# Building a minibinder around a receptor tryptophan

Start with a tryptophan. It sits on a strand in an Ig-like C2-type domain of the human macrophage colony-stimulating factor 1 receptor, our target, and a 69-residue minibinder folds around it.

Target sequence: AYLNLSSEQNLIQEVTVGEGLNLKVMVEAYPGLQGFNWTYLGPFSDHQPEPKLANATTKDTYRHTFTLSLPRLKPSEAGRYSFLARNPGGWRALTFELTLR

Starting binder: SEFDLEDALSRAELREIFASMLRQVARAARKAAASSSNGGGSEEVEAQLRMLIDMARDFYAALLLSLSQ

A model of the two together, with the target as the first chain:
Amino acid sequence: AYLNLSSEQNLIQEVTVGEGLNLKVMVEAYPGLQGFNWTYLGPFSDHQPEPKLANATTKDTYRHTFTLSLPRLKPSEAGRYSFLARNPGGWRALTFELTLR
Amino acid sequence: SEFDLEDALSRAELREIFASMLRQVARAARKAAASSSNGGGSEEVEAQLRMLIDMARDFYAALLLSLSQ
């Protein structure tokens, strides 16, 4: 079993209030995921993100992209976000930090 | 064990993630309670709450197992 998370994006990003942004995690998993979750770690709000649908790579069934969308960033939505996933190979997390310009 | 937590994550980060999951559960529970009070709870709200609880429970179990090793 294996589980790997990565992103083509910088994990630490400077972001602008009012602009849209997407956080994307590429997941390689065998067997497939048993669960996943985006969570907001703070510090500016108890706001919690809603999950977004994954885009699967049709070439093999072991790769998926998960996206958290913030279509119009509020100041309270800056800070840290973590994507958590699990399969029989274990748990993995990838954390993004959004700093306001 | 196949349920090992990610080696690259510190125990502090894992606790922080768990704490955040618990805040998500609390928020979802408040939403579910509000829906129930209106006399027709949303199946979507209830399903979300159950999913979050299950995932938080399983994560905590994995964390406890990691600590016992």
């Amino acid at each position: 079993a294996y589980l790997n998370l990565s992103s083509e994006q910088n994990l630490i990003q400077e972001v602008t209030v009012g602009e849209g942004l997407n956080l994307k995690v590429m997941v390689e998993a065998y067997p497939g995921l048993q669960g996943f979750n985006w969570t907001y770690l703070g510090p500016f709000s108890d706001h919690q993100p809603e999950p977004k649908l994954a885009n699967a790579t049709t070439k093999d069934t072991y790769r998926h992209t998960f996206t958290l969308s913030l279509p119009r960033l509020k100041p309270s939505e800056a800070g840290r976000y973590s994507f958590l996933a699990r399969n029989p190979g274990g748990w993995r997390a990838l954390t993004f930090e959004l700093t306001l310009r | 064990s196949e349920f090992d937590l990610e080696d690259a994550l510190s125990r502090a980060e894992l606790r922080e993630i768990f704490a955040s999951m618990l805040r998500q559960v609390a928020r979802a529970a408040r939403k579910a309670a509000a829906s129930s009070s209106n006399g027709g709870g949303s199946e979507e709200v209830e399903a979300q709450l159950r999913m979050l609880i299950d995932m938080a429970r399983d994560f905590y179990a994995a964390l406890l197992l990691s600590l016992s090793q």

That tryptophan is Trp91. The binder's N-terminal loop runs beside it, helix 2 covers it, and helix 1 crosses the neighbouring strands. Every structure and outcome here is computed, with nothing measured. Mutations are always in the binder, and each trial modifies the current lead, initially the starting design.

## Glu2Asp/Glu6Asp/Met21Val

The two loop glutamates make backbone hydrogen bonds to the target's Gly90 and Trp91; Met21, in helix 1, rests against its Leu84. The mutant complex is predicted to be far looser than the current lead's. Neither aspartate holds a contact and valine only grazes Leu84, suggesting lost reach.

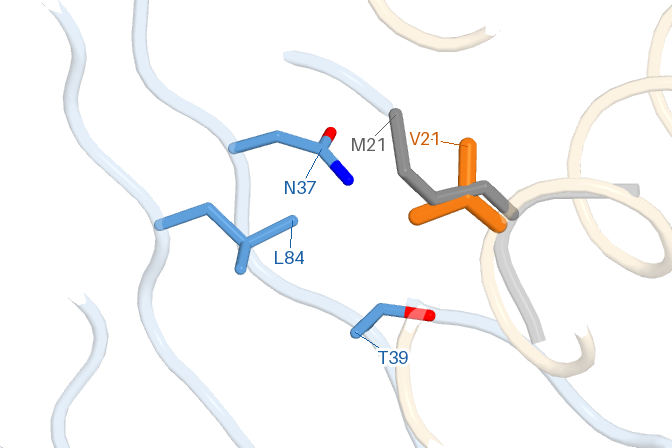
Met21Val near target Asn37, Thr39 and Leu84, with the old side chain gray, the new orange and target residues blue. Each close-up shows one of several predicted models, with close polar atoms joined by dashes; the description keeps to bonds found in a majority of the models.

## Glu6Asp/Arg23Met/Phe59Met

Glu6 lies along the target's Trp91 and Arg92, Arg23 brushes its Leu41, and Phe59, in helix 2, covers its Leu84 and Trp91. With these mutations, the binder is expected to underperform the current lead. Met59 keeps both partners, but Asp6 detaches and neighbouring loop contacts go, which may explain the loss.

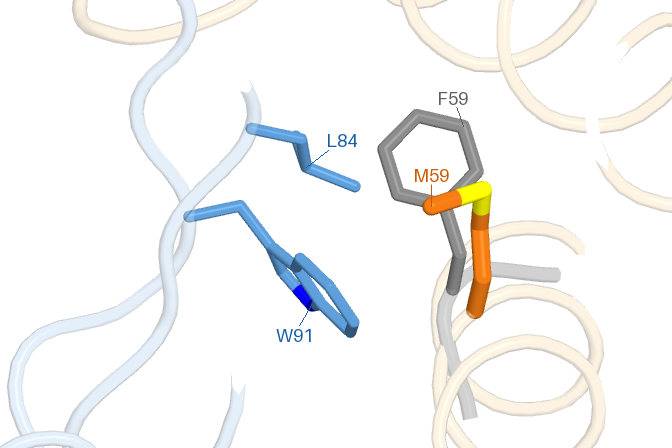
Phe59Met beside target Leu84 and Trp91.

## Leu9Met/Gln48Trp/Phe59Thr

Binder Leu9 meets target Ala93, binder Gln48 skims target Pro51, and Phe59 bridges target Leu84 and Trp91. Once mutated, the binder is predicted to grip more loosely. The pose shifts, and although Met9 and Trp48 gain packing, Thr59 loses Leu84, perhaps being too short.

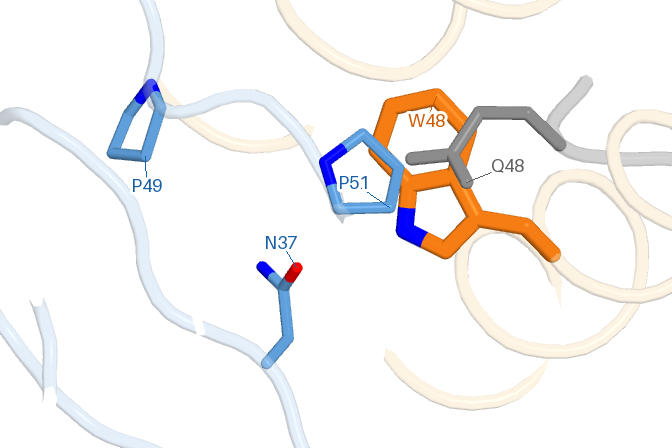
Gln48Trp near target Asn37, Pro49 and Pro51.

## Leu5Tyr/Glu16Met/Ile17Ala

Leu5 touches the target's Trp91, Glu16 pairs with its Arg80, and Ile17 contacts its Ser82. Our calculations strongly disfavor this complex. No reliable pose emerges, so we cannot trace the cause, though methionine cannot make that salt bridge.

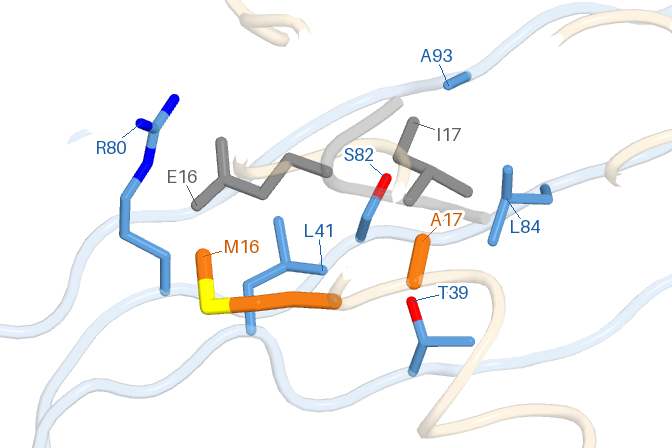
Ile17Ala and Glu16Met near target Leu41, Arg80 and Ser82.

## Glu2Tyr/Phe3Asp/Met21Tyr

These positions contact the target's Gly90, Arg86 and Leu84, respectively. The modelled complex is much looser than the current lead's. Tyr21 spreads onto target Asn37 and Thr39, but both mutated loop residues let go, a loss the added packing apparently cannot offset.

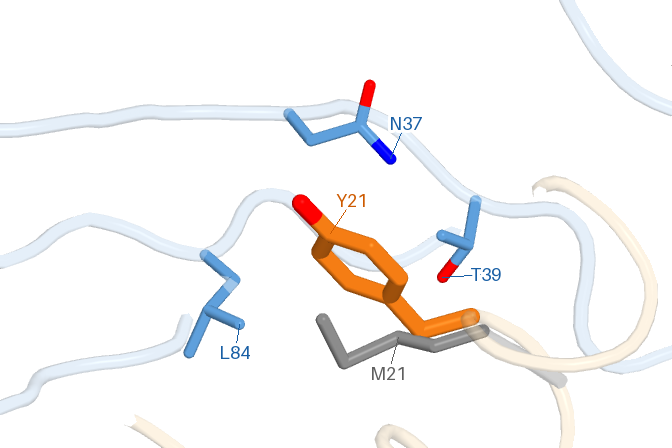
Met21Tyr beside target Asn37, Thr39 and Leu84.

## Phe3Arg/Glu16Arg/Asp58Tyr

Phe3 leans on the target's Arg86, while Glu16 and Asp58 form salt bridges with its Arg80 and Arg86. This binder is expected to fall far behind the current lead. Both bridges vanish, Arg3 makes no contact and the pose moves. Adding positive charge near target arginines plausibly hurts.

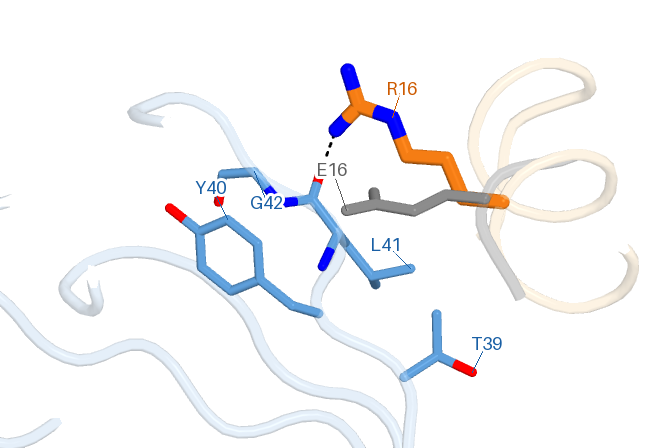
Glu16Arg near target Thr39, Tyr40 and Leu41, with the old binder laid onto the new pose.

## Met21Tyr/Met55Ile/Phe59Val

All three touch the target's Leu84, and Met55, in helix 2, also spans its Gly35, Phe36, Asn37 and Trp91. The predicted grip weakens. In a shifted pose, Tyr21 hydrogen-bonds to Asn37, but Ile55 keeps only Leu84 and Val59 only Trp91. Short, branched side chains seem to cover this surface poorly.

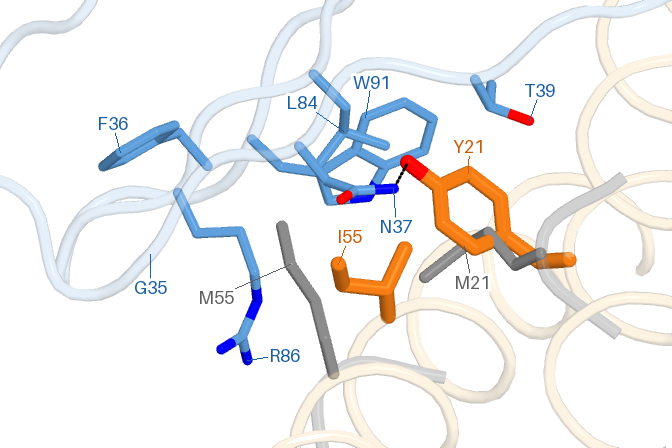
Met55Ile and Met21Tyr near target Asn37, Leu84 and Trp91.

## Asp4Glu/Glu6Asp/Met55Phe

Asp4 only skirts the target's Trp91 strand, Glu6 bonds to that strand's backbone, and Met55 lies across the sheet. Our calculations favor this complex, and it becomes the current lead.

Phe55 keeps methionine's partners and adds target Arg86, as a broad, flat ring can. The loop gains hydrogen bonds to target Pro88, Gly90, Trp91 and Ala93. Either gain could be responsible. Asp6 was detached in earlier trials, so its fit evidently depends on context.

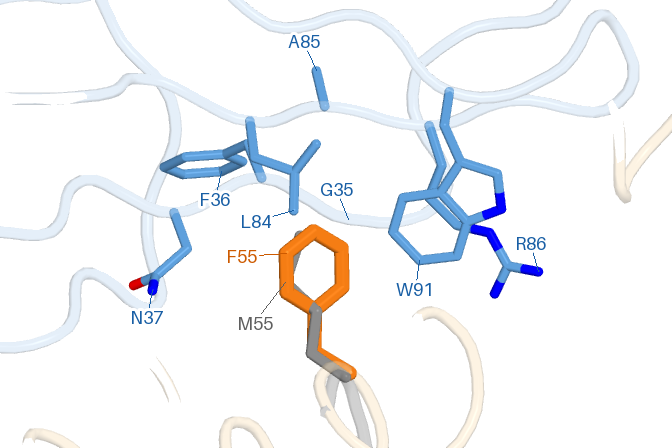
Met55Phe among target Phe36, Asn37, Leu84, Arg86 and Trp91.

## Arg23Asp/Arg27Asn/Phe59Leu

In helix 1, Arg23 grazes the target's Gln48 and Arg27 lies against it; Phe59 covers its Leu84 and Trp91. The mutant complex is predicted to be far looser. Leu59 retains both partners, but positions 23 and 27 disengage, the pose shifts and the loop's tip loses its hydrogen bonds, a possible cause.

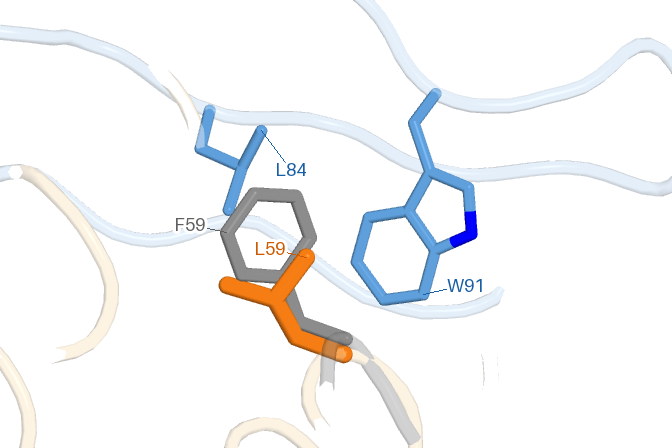
Phe59Leu beside target Leu84 and Trp91.

## Phe3Ile/Asp6Glu/Phe59Arg

Phe3 brushes the target's Trp91, Asp6 bonds to its Trp91 and Ala93, and Phe59 occupies the Leu84–Trp91 patch. With these mutations, the binder is expected to underperform badly. The pose changes and none of the new residues holds a contact. Arginine's charge probably suits that greasy patch poorly.

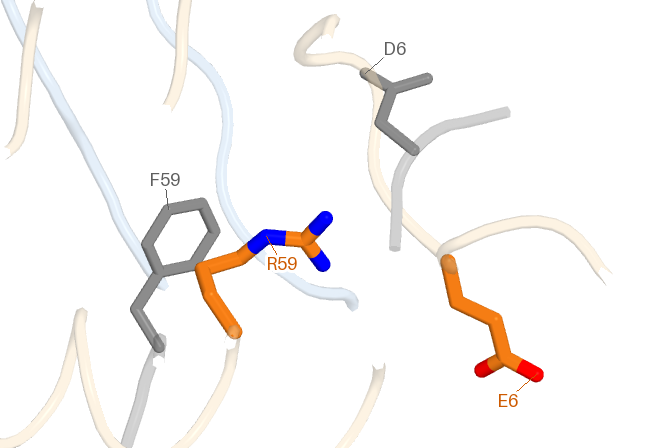
Asp6Glu and Phe59Arg, with the old binder laid onto the new pose and no target residue close enough to draw.

## Arg27Pro/Lys31Arg/Phe59Tyr

Arg27 contacts the target's Gln48, Lys31 pairs with its Glu50, and Phe59 sits on its Leu84 and Trp91. The predicted grip is much weaker. The pose shifts, Pro27 and Tyr59 lose contact, and the salt bridge goes. Proline may distort helix 1, while tyrosine's hydroxyl may resist burial.

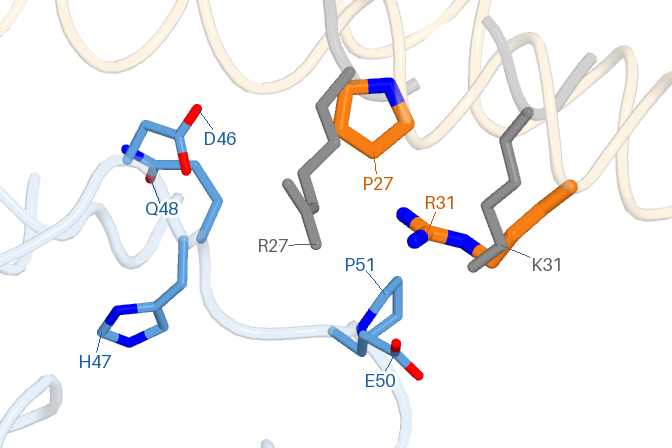
Arg27Pro and Lys31Arg near target Asp46, Gln48 and Glu50.

## Phe3Met/Glu4Lys/Glu16Asp

Phe3 grazes the target's Trp91, Glu4 bonds to that residue's backbone, and Glu16 contacts target Leu41 and Arg80. Our calculations disfavor this complex. Met3 finds target Pro88 and Lys4 keeps its backbone bond, but the loop's tip loses its hydrogen bonds. Asp16 preserves the salt bridge yet seems too short for Leu41.

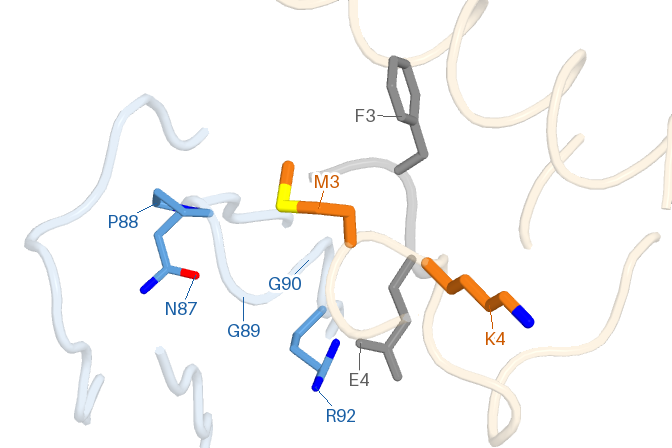
Glu4Lys and Phe3Met near target Pro88, Gly90 and Arg92.

## Glu4Leu/Ile17Asn/Ala62Pro

Glu4 and Ala62 both meet the target's Trp91, and Ile17 touches its Ser82. The modelled complex is far looser than the current lead's. Asn17 hydrogen-bonds to target Thr39 and Ser82, but the pose moves and both Trp91 contacts disappear. Proline may disrupt helix 2.

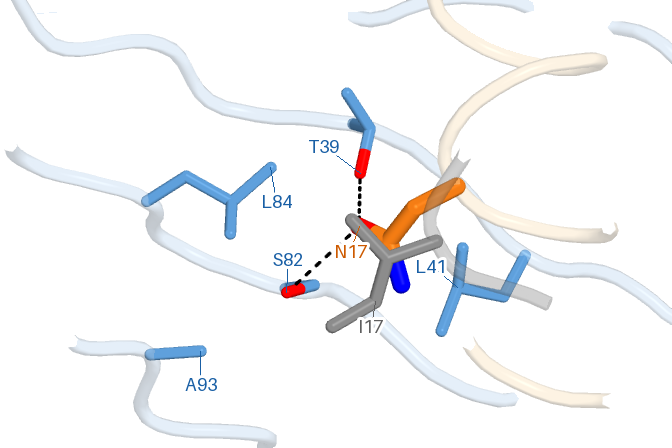
Ile17Asn near target Thr39, Ser82 and Leu84.

## Glu2Met/Lys31Tyr/Phe59Trp

Glu2 bonds to the target's Pro88 and Trp91, Lys31 pairs with its Glu50, and Phe59 covers its Leu84 and Trp91. This binder is expected to trail the current lead by a wide margin. Trp59 keeps its partners, while Met2 and Tyr31 lose theirs, so missing polar contacts may be responsible.

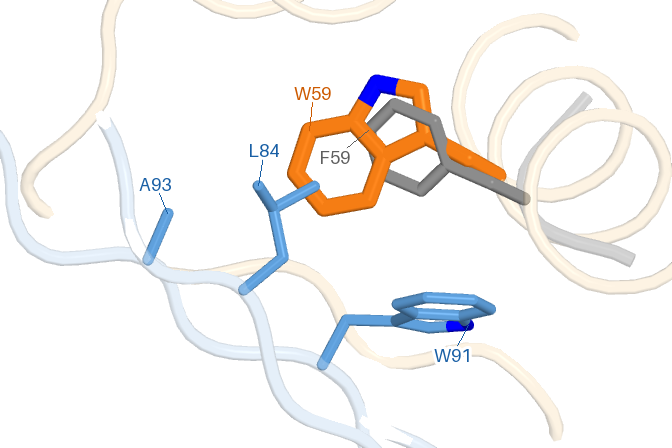
Phe59Trp near target Leu84, Trp91 and Ala93.

## Ser20Gly/Arg27Ser/Asp58Gly

Ser20 hydrogen-bonds to the target's Thr39, Arg27 lies on its Gln48, and Asp58 pairs with its Arg86. The binder is predicted to grip about as tightly as the current lead, which stays. Those contacts fade, while binder Arg23 and Gln24 gain hydrogen bonds to target Leu41 and Thr39, perhaps compensating.

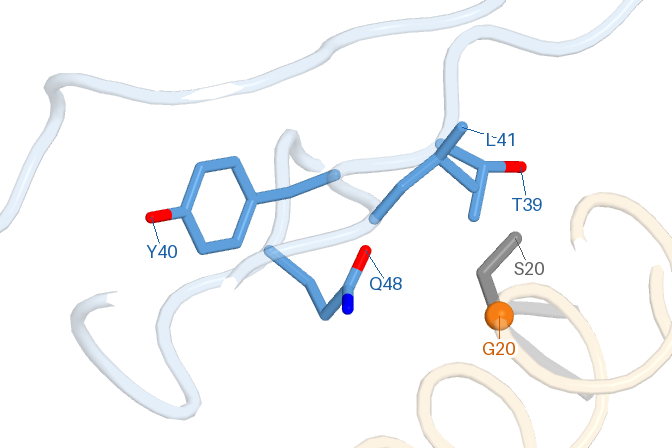
Ser20Gly near target Thr39, Tyr40, Leu41 and Gln48.

## Leu5Ala/Arg27Gln/Ala47Leu

Leu5 rests on the target's Trp91, Arg27 on its Gln48, and Ala47 skims its Leu53. Our calculations disfavor this complex. Gln27 gains hydrogen bonds to target His47 and Gln48, but Ala5 and Leu47 touch nothing steadily. The loop's tip also loses its bonds, suggesting that leucine at position 5 helps anchor it.

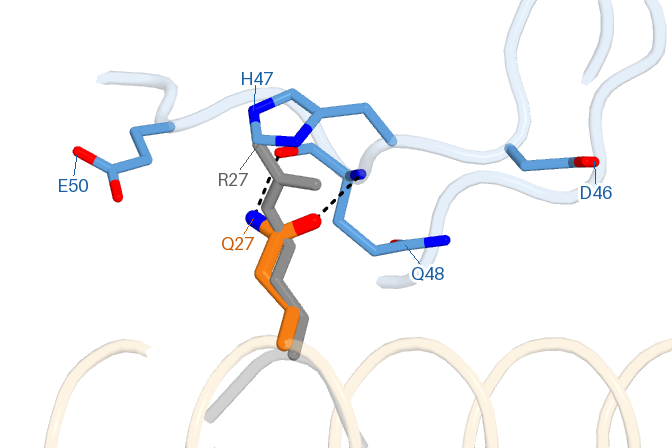
Arg27Gln near target Asp46, His47 and Gln48.

## Asp7Pro/Gln48Arg/Met51Phe

Asp7 has no steady partner. In helix 2, binder Gln48 contacts target Pro51 and Leu53, and binder Met51 contacts target Lys52 and Leu53. The mutant complex is predicted to be tighter, and it becomes the current lead.

Arg48 hydrogen-bonds to target Asn37 while still resting on Pro51, and binder Glu4 gains a salt bridge with target Arg92. Pro7 and Phe51 touch only lightly, though proline might stiffen the loop. We cannot separate their contributions.

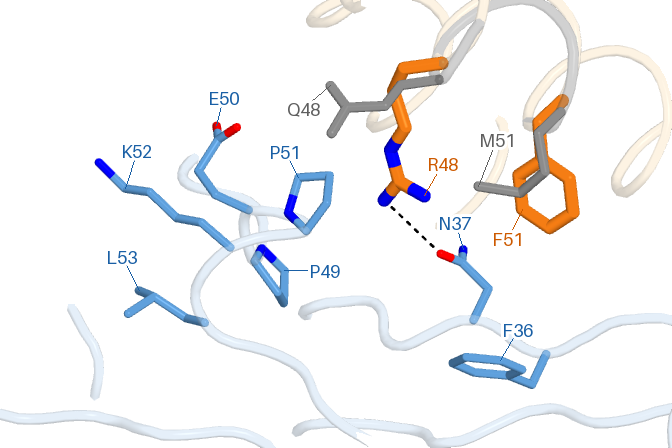
Gln48Arg and Met51Phe near target Phe36, Asn37, Pro51 and Leu53.

## Leu9Phe/Met21Glu/Phe51Leu

Leu9 grazes the target's Ala93, Met21 rests on its Leu84, and Phe51 skims its Phe36 and Asn37. With these mutations, the binder is expected to underperform severely. No dependable pose emerges. Placing a charge against Leu84 is a plausible culprit.

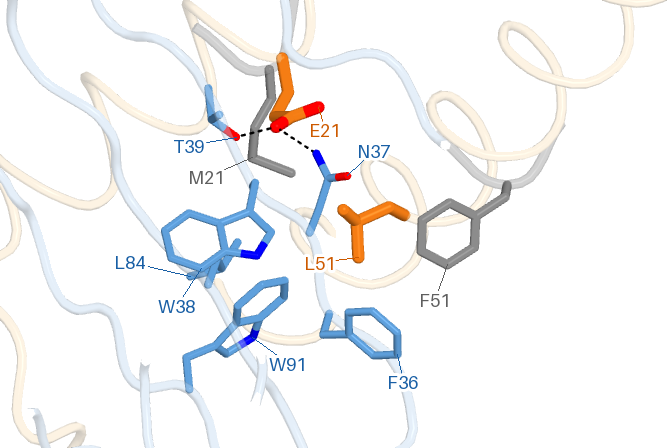
Met21Glu and Phe51Leu near target Phe36, Asn37 and Leu84.

## Met21Leu/Ser37Pro/Phe59Ala

Met21 and Phe59 share the target's Leu84, Phe59 also covers its Trp91, and Ser37 has no steady partner. The predicted grip is far looser. Leu21 keeps Leu84 and Pro37 stays unengaged, but Ala59 merely brushes Trp91 and the loop's tip loses its bonds. Removing the ring probably leaves a hollow.

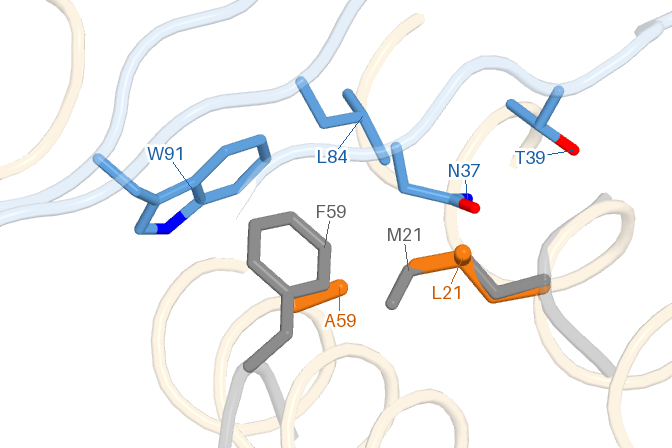
Met21Leu and Phe59Ala near target Leu84 and Trp91.

## What this target wants

The best design carries Asp4Glu/Glu6Asp/Met55Phe and Asp7Pro/Gln48Arg/Met51Phe. It is predicted to bind far better than the start, with a confidently modelled interface.

Final binder: SEFELDPALSRAELREIFASMLRQVARAARKAAASSSNGGGSEEVEARLRFLIDFARDFYAALLLSLSQ

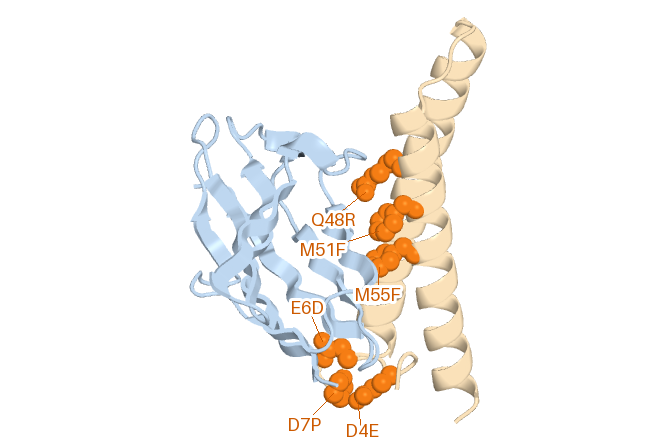
The whole final complex, with the target pale blue, the binder pale orange and side chains differing from the start as orange spheres.

The predictions favor hydrophobic cover over the target's Leu84 and Trp91, from phenylalanines at binder positions 55 and 59, methionine at 21 and leucine at 5. Every replacement of Met21 or Phe59 accompanies weaker predicted binding, though always alongside other mutations.

They also favor an N-terminal loop hydrogen-bonded along target residues 88 to 93. Around this core, binder Glu4, Glu16 and Lys31 complement target Arg92, Arg80 and Glu50, while binder Gln24 and Arg48 hydrogen-bond to target Asn37. Binder positions 20, 27 and 58 appear more forgiving, at least of small residues introduced together.

The predictions argue against charges or small side chains on the hydrophobic patch, prolines in the contacting stretches of helix, and changes that peel the loop away from Trp91.